# Side-chain swaps in a minibinder against a DUF192 protein

Target, a DUF192 domain-containing protein from unclassified Chlamydiota: MYRSIFFLAFSFAFATQIQVGNEILTVEIAKTHETRAEGLMGREYLADGHGMLFIYEKEQRLVFWMKNTLIPLSIAFFDANKTCINVLDMELPIGKTLIRYRSTAPALYALEVPLGWFEKHGIDRGTKFTFLDQTNPIE

Starting minibinder, 91 residues: NEAEFDEEERRQFDVFKRAAKKYAKERGLDLTEQDIFTIASVMVRPGFSEDNVDEAAEIAIEVLAEAKAKGLTHKELLARLSKALEEFRKQ

Structure prediction before any mutation:
């Protein structure tokens, strides 16, 4: 019987809220090499107002792709001051070609959301994000 | 998700990126850094070599510039790039 404590295991990624411009977004955190490489692979659904925040230990040029990704995404890169560097739309791969999407400057964060979300909400270079949860948002 | 390169892919990617930037500059084309990355991404595959990289980059840049002028979608751009480079390889 699966009614026991297993509902708690359903929450395998630590989720938190961030504010990006004037919008609140609920994000899963990817802060290890393994979770950043996996990202949103295999996900068949990502709700509006949800995303994944990738966190790095030091600023570096970031390169992303849509390998094994089933939903179209947009990505925004942020510097260490949490200021948006650039935004890119990432369509589903066609055939075996994997387009590389790069931050235009060293970034400390990347944020993946459903395709078109940043444009819909006027989020572009210069937009800032902040963590809304004060407790261990990066642990 | 975060992208990975093996060492040979990275070397090829850098060669193609450099060639694309060179031709875009020579033509005075206003292409973004991501445009150059997109072209290099399509060119990185088994079978391309440094022997014809400059000509391949010229072809790719011309396709991209035309696609931007016509307002083509990303999907349409990729299809045209792939077709043009495949036809080049057959010669």
């Amino acid at each position: 019987m699966y009614r026991s404590i297993f509902f708690l295991a359903f929450s395998f990624a630590f989720a938190t809220q961030i504010q990006v411009g004037n919008e609140i977004l609920t994000v899963e955190i990817a802060k290890t090499h393994e979770t950043r490489a996996e990202g949103l692979m295999g996900r068949e659904y990502l709700a509006d107002g949800h995303g994944m925040l990738f966190i790095y230990e030091k600023e570096q040029r970031l390169v992303f792709w849509m390998k094994n990704t089933l939903i179209p995404l947009s990505i925004a890169f942020f510097d260490a001051n949490k200021t948006c560097i650039n935004v890119l739309d990432m369509e589903l791969p066609i055939g075996k070609t994997l387009i590389r999407y790069r931050s235009t400057a060293p970034a400390l964060y990347a944020l993946e959301v459903p395709l078109g979300w940043f444009e819909k909400h006027g989020i572009d270079r210069g937009t800032k994000f902040t963590f809304l949860d004060q407790t261990n948002p990066i642990e | 998700n975060e992208a990975e390169f093996d060492e040979e892919e990275r070397r090829q990617f850098d060669v193609f990126k450099r060639a694309a930037k060179k031709y875009a500059k020579e033509r005075g084309l206003d292409l973004t850094e991501q445009d150059i990355f997109t072209i290099a991404s399509v060119m990185v595959r088994p079978g391309f070599s440094e022997d014809n990289v400059d000509e391949a980059a010229e072809i790719a840049i011309e396709v991209l510039a035309e696609a931007k002028a016509k307002g083509l979608t990303h999907k349409e751009l990729l299809a045209r790039l792939s077709k043009a480079l495949e036809e080049f390889r057959k010669q």

All structures and outcomes here are computed predictions, and none comes from an experiment.

The site combined a helical patch of the target, around Arg36 and Ala37, with neighboring strands and loops. The starting binder's N-terminal loop lay along target Val63, Phe64 and Trp65. Its first two helices faced target Arg61, Arg100 and Arg102, and its fourth reached target Glu91 and Ile99. Each variant was compared with the template, meaning the best design up to that point.

## 1. Lys17→Tyr/Phe37→Val/His74→Leu

These swaps were predicted to strengthen binding. Binder Lys17 had sat near the like-charged target Arg102, whereas Tyr17 packed against target Thr104. Binder position 37 left target Val63, Arg100 and Arg102 for Leu88 and Thr104, and binder Leu74 added target Ile94 to an existing Glu91 contact. The pose shifted, pairing binder Glu9 with target Arg102 but bringing binder Arg10 near target Arg61. Relief of repulsion may have helped, though no swap was isolated. This variant became the template.

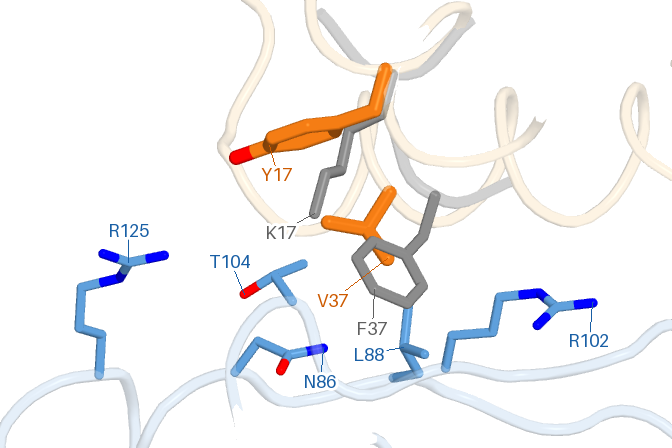
Phe37→Val and Lys17→Tyr near target Leu88, Arg102 and Thr104, with the old binder laid onto the new pose (old side chains gray, new orange, target residues blue). In every panel, a dashed line is a polar contact in that particular model; some don't hold up in repeat predictions, and the text doesn't count them.

## 2. Glu2→Tyr/Glu4→Lys/Phe5→Trp

The calculation strongly disfavored this variant and gave it no reliable pose. In the binder's N-terminal loop, Glu2 had formed a salt bridge with target Arg36 and a hydrogen bond with target Tyr56. Binder Phe5 had touched target Val63, while Glu4 had no steady partner. Losing the salt bridge was one plausible cause.

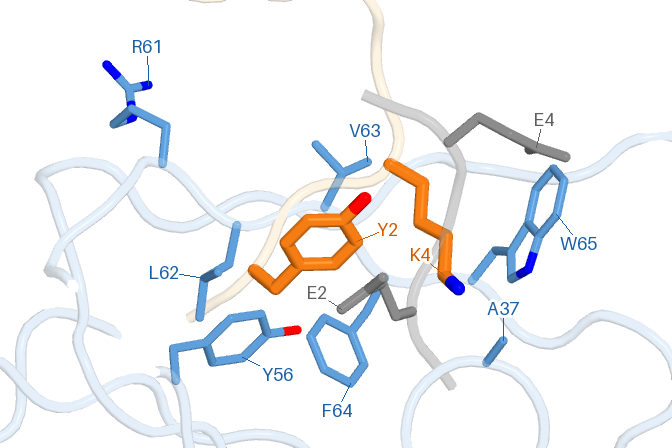
Glu2→Tyr and Glu4→Lys laid onto the template's pose, near target Tyr56, Val63 and Trp65.

## 3. Phe13→Trp

This swap in helix 1 was predicted to weaken binding greatly. Both rings packed against target Arg102, but binder Gln34 lost target Val87, and binder Val37 lost target Thr104. The larger ring may have disturbed the seating of helix 2.

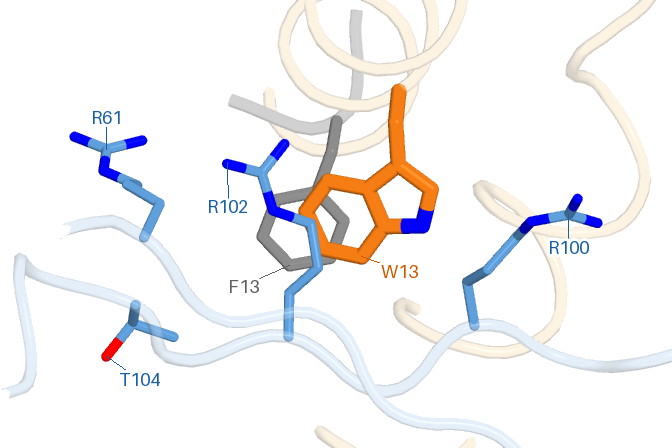
Phe13→Trp beside target Arg61, Arg100 and Arg102.

## 4. Glu2→Leu/Glu33→Leu/Val42→Ala

The modelled interaction got much weaker, and the binder could not be placed with confidence. Leucine cannot reproduce binder Glu2's salt bridge to target Arg36, and alanine shortened the side chain that had rested on target Ile99. Binder Glu33 had only grazed the target. Any of these swaps could have contributed.

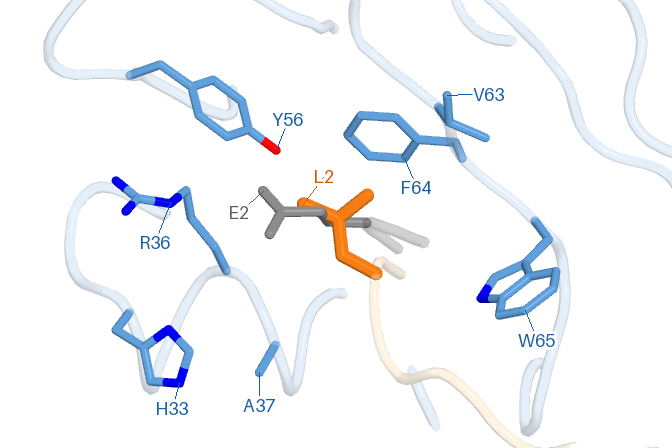
Glu2→Leu near target Arg36 and Tyr56.

## 5. Glu33→Asp

Shortening this helix 2 acid was predicted to destabilize the complex severely, leaving the pose uncertain. Binder Glu33 had merely brushed target Thr104 and Arg125, so the contacts did not explain the result. Aspartate's lower helix propensity may have mattered.

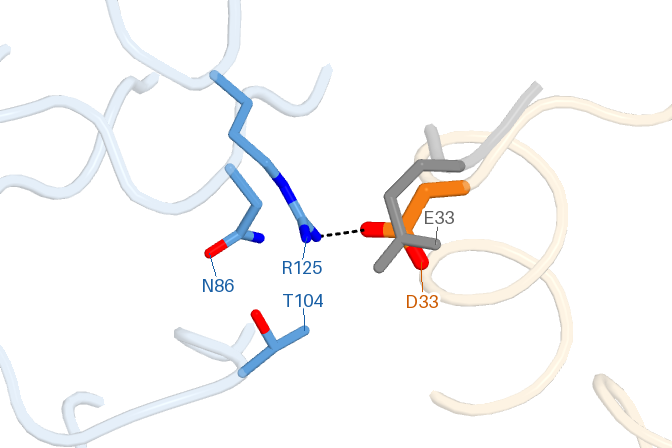
Glu33→Asp near target Asn86, Thr104 and Arg125.

## 6. Glu2→Lys/Ala3→Ser/Asp14→Glu

This variant was predicted to bind far more weakly, with no dependable pose. Binder Lys2 reversed the charge that had paired with target Arg36. Serine added polarity where binder Ala3 had nestled against target Val63, Phe64 and Trp65, and glutamate lengthened the binder acid that had bridged to target Arg61. Their effects could not be separated.

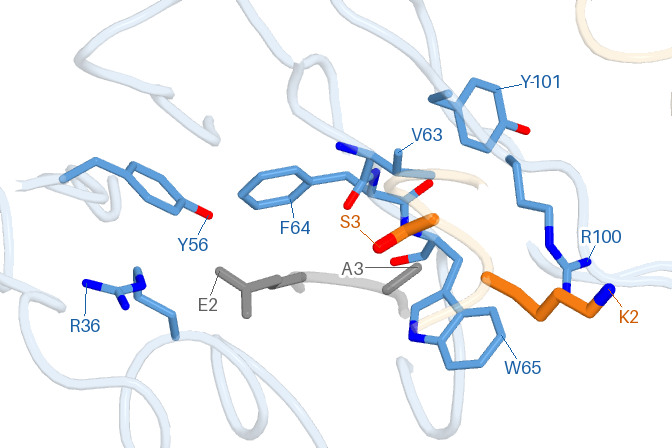
Glu2→Lys and Ala3→Ser laid onto the template's pose, near target Arg36, Phe64 and Trp65.

## 7. Arg10→Asp

The calculation favored this charge reversal in helix 1. Binder Arg10 had pressed against the like-charged target Arg61. Asp10 kept that packing and formed salt bridges with target Arg61 and Arg102, while binder Phe5 also settled against Arg61. Turning repulsion into attraction was the likely benefit. The swap was carried into the template.

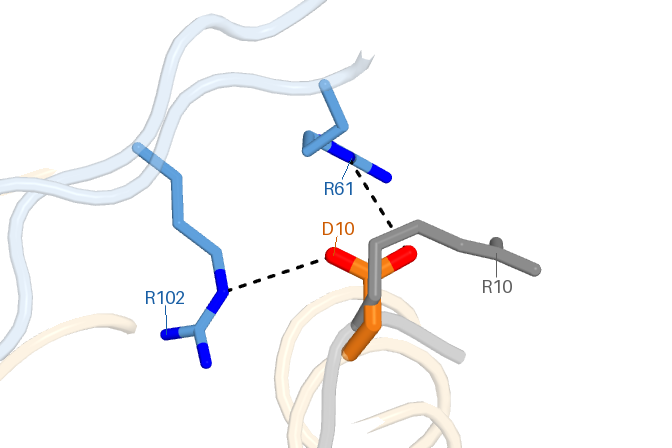
Arg10→Asp with target Arg61 and Arg102.

## 8. Asn1→Gly/Phe13→Trp/Pro46→Leu

Together these swaps were predicted to weaken binding. Binder Gly1 kept backbone hydrogen bonds to target Trp65 and Glu112, but lost asparagine's side-chain hydrogen bonds and its packing on target Ala37, Glu38 and Met41. Binder Trp13 touched the same arginines as phenylalanine, and helix 2 again lost target Val87 and Thr104. Neither residue at binder position 46 made steady contact.

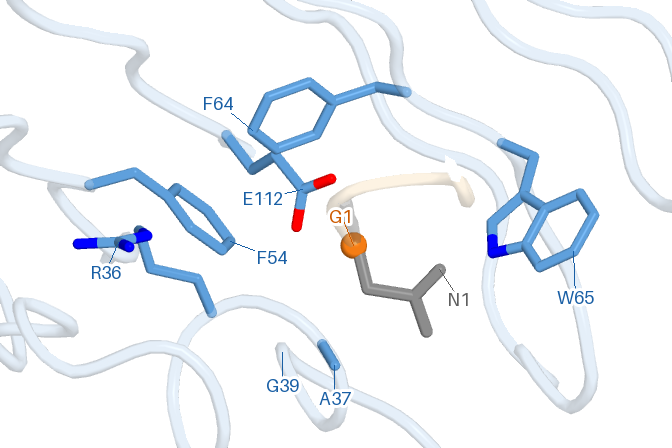
Asn1→Gly near target Ala37, Trp65 and Glu112.

## 9. Phe13→Trp

Made alone on the Asp10 template, this swap was strongly disfavored by the calculation. Binder Trp13 still packed on target Arg61 and Arg102, and binder Ser41 even gained a hydrogen bond to the backbone of target Arg100. These contacts did not account for the penalty.

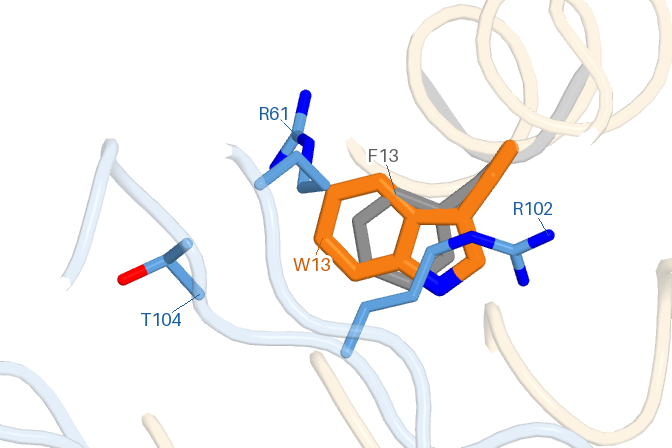
Phe13→Trp beside target Arg61 and Arg102.

## 10. Phe13→Leu/Glu33→Gln/Ser41→Phe

The modelled interaction became far weaker, and no trustworthy pose emerged. Binder Leu13 removed the flat ring that had lain against target Arg61 and Arg102, and Gln33 removed a peripheral charge. Binder Phe41 added bulk where serine had skimmed target Ile99, Arg100 and Tyr101, possibly crowding that loop.

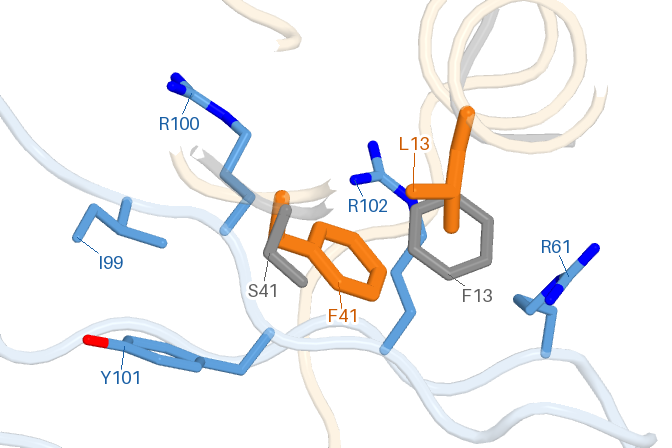
Ser41→Phe and Phe13→Leu laid onto the template's pose, near target Arg61, Ile99 and Arg102.

## 11. Asn1→Glu/Asp10→Met/Leu78→Glu

This combination was predicted to destabilize the complex greatly. Binder Glu1 kept much of asparagine's packing and hydrogen-bonded to target Thr69. However, binder Met10 touched target Arg61 and Arg102 without salt bridges, and binder Glu78 scarcely reached target Ile99, where leucine had packed. Lost charge pairing and hydrophobic contact probably outweighed the new bond.

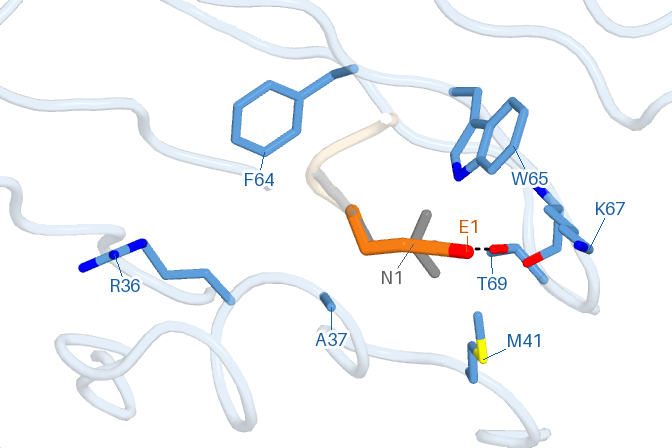
Asn1→Glu near target Met41, Trp65 and Thr69.

## 12. Asn1→Ala/Leu74→Ala/Leu78→Ile

With these swaps, the binder was predicted to bind much more weakly. Binder Ala1 kept its backbone bonds and target Met41 but lost target Ala37 and Glu38. In helix 4, Ala74 gave up leucine's packing on target Asp89 and Glu91, while Ile78 still met target Ile99. The smaller side chains may have covered too little surface.

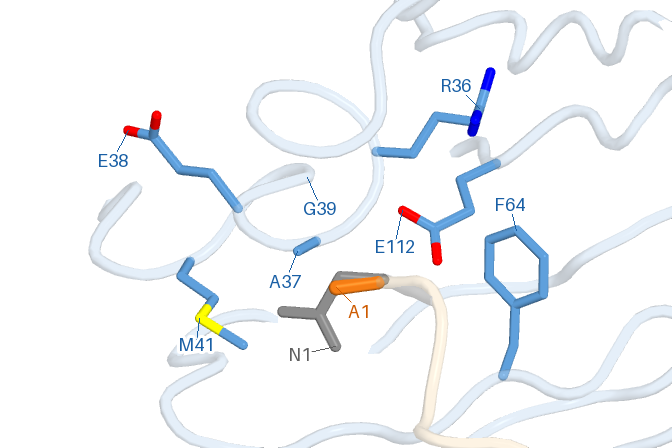
Asn1→Ala near target Ala37, Glu38 and Met41.

## 13. Asn1→Phe/Glu2→Tyr/Phe13→Ser

The calculation heavily disfavored this variant, whose pose remained unresolved. Bulky rings replaced the polar binder residues that had bonded to target Arg36, Glu38, Tyr56 and Trp65. Serine also removed binder Phe13's packing on target Arg61 and Arg102, so two regions changed at once.

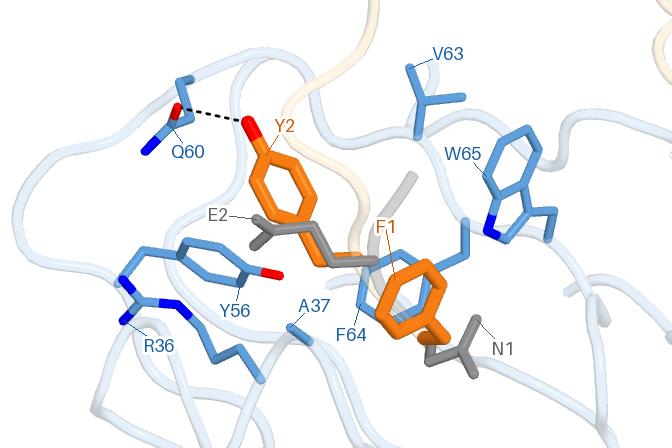
Asn1→Phe and Glu2→Tyr near target Arg36, Tyr56 and Trp65.

## 14. Glu2→Gln/Ala3→Leu/Val42→Ile

These swaps were predicted to weaken binding sharply. Binder Gln2 hydrogen-bonded to target Arg36 and Tyr56 but could not form the salt bridge. Binder Leu3 traded target Phe64 for Arg100, and Ile42 stayed on target Ile99, which binder Leu78 lost. Both the missing charge and the added bulk were possible causes.

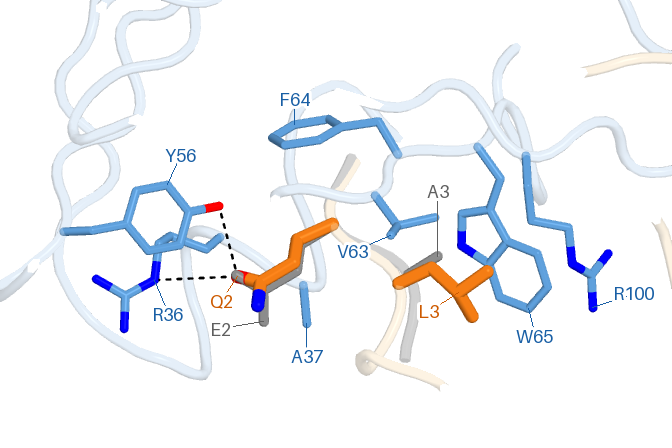
Glu2→Gln and Ala3→Leu near target Arg36, Tyr56 and Phe64.

## 15. Phe5→Leu

This swap made the modelled interaction far weaker. Binder Phe5 had packed on target Arg61, whereas leucine lay against target Val63. Binder Asp10 also lost its salt bridge to Arg61, suggesting that the ring had helped hold that arginine in place.

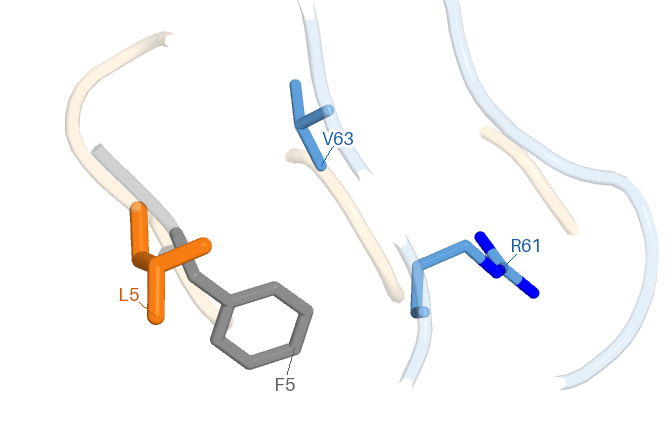
Phe5→Leu with target Arg61 and Val63.

## 16. Glu4→Asp/Val44→Asn/Arg45→Lys

This variant was predicted to bind far more weakly. Binder Glu4 had only brushed target Val63, while Asp4 packed on target Trp65 and bridged to target Arg100. Binder positions 44 and 45 stayed marginal. Binder Phe5 and Asp10 both lost their packing on target Arg61, which may have cost more than the new bridge supplied.

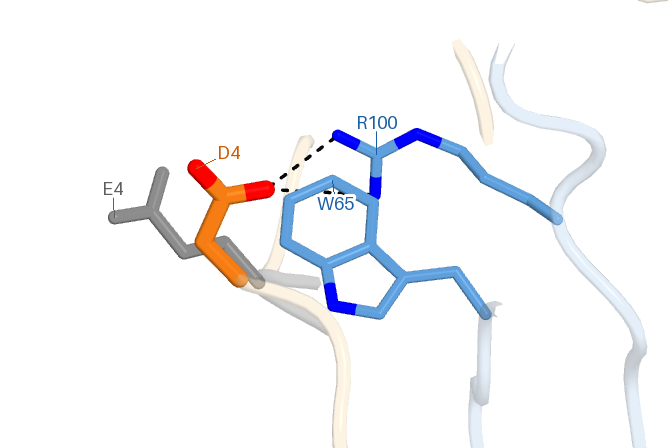
Glu4→Asp with target Trp65 and Arg100.

## What the predictions favor

The best design was variant 7, carrying Arg10→Asp/Lys17→Tyr/Phe37→Val/His74→Leu. It had a confident modelled interface and was predicted to bind far more tightly than the start.

Final sequence: NEAEFDEEEDRQFDVFYRAAKKYAKERGLDLTEQDIVTIASVMVRPGFSEDNVDEAAEIAIEVLAEAKAKGLTLKELLARLSKALEEFRKQ

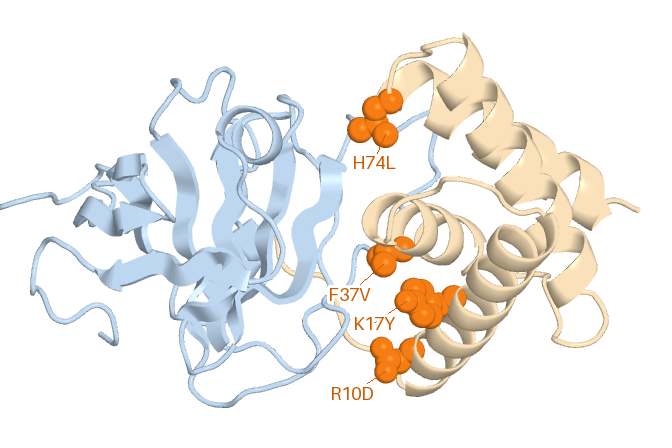
The final complex, with the target pale blue, the binder pale orange and side chains that differ from the start as orange spheres.

The predictions favored acids facing the target's arginines. Binder Glu9, Asp10 and Asp14 paired with the cluster of target Arg61, Arg100 and Arg102, with Asp10's benefit shown in isolation. Phenylalanine was preferred beside that cluster, over leucine at binder position 5 and tryptophan at 13.

At the binder's N-terminus, the calculation favored polar Asn1 near target Glu38 and Trp65, acidic Glu2 against target Arg36 and Tyr56, and small Ala3 against target Val63 to Trp65. These positions were only changed in combination, so their individual roles remain inferred.

The rest of the modelled interface used binder Gln34 to hydrogen-bond with target Asp89, and aliphatic side chains for packing: binder Val37 on target Leu88 and Thr104, Val42 and Leu78 on target Ile99, and Leu74 by target Asp89 and Glu91. The predictions argued against positive charge near the target's arginines, shortening binder Glu33, and gaining new contacts at the expense of those around target Arg61.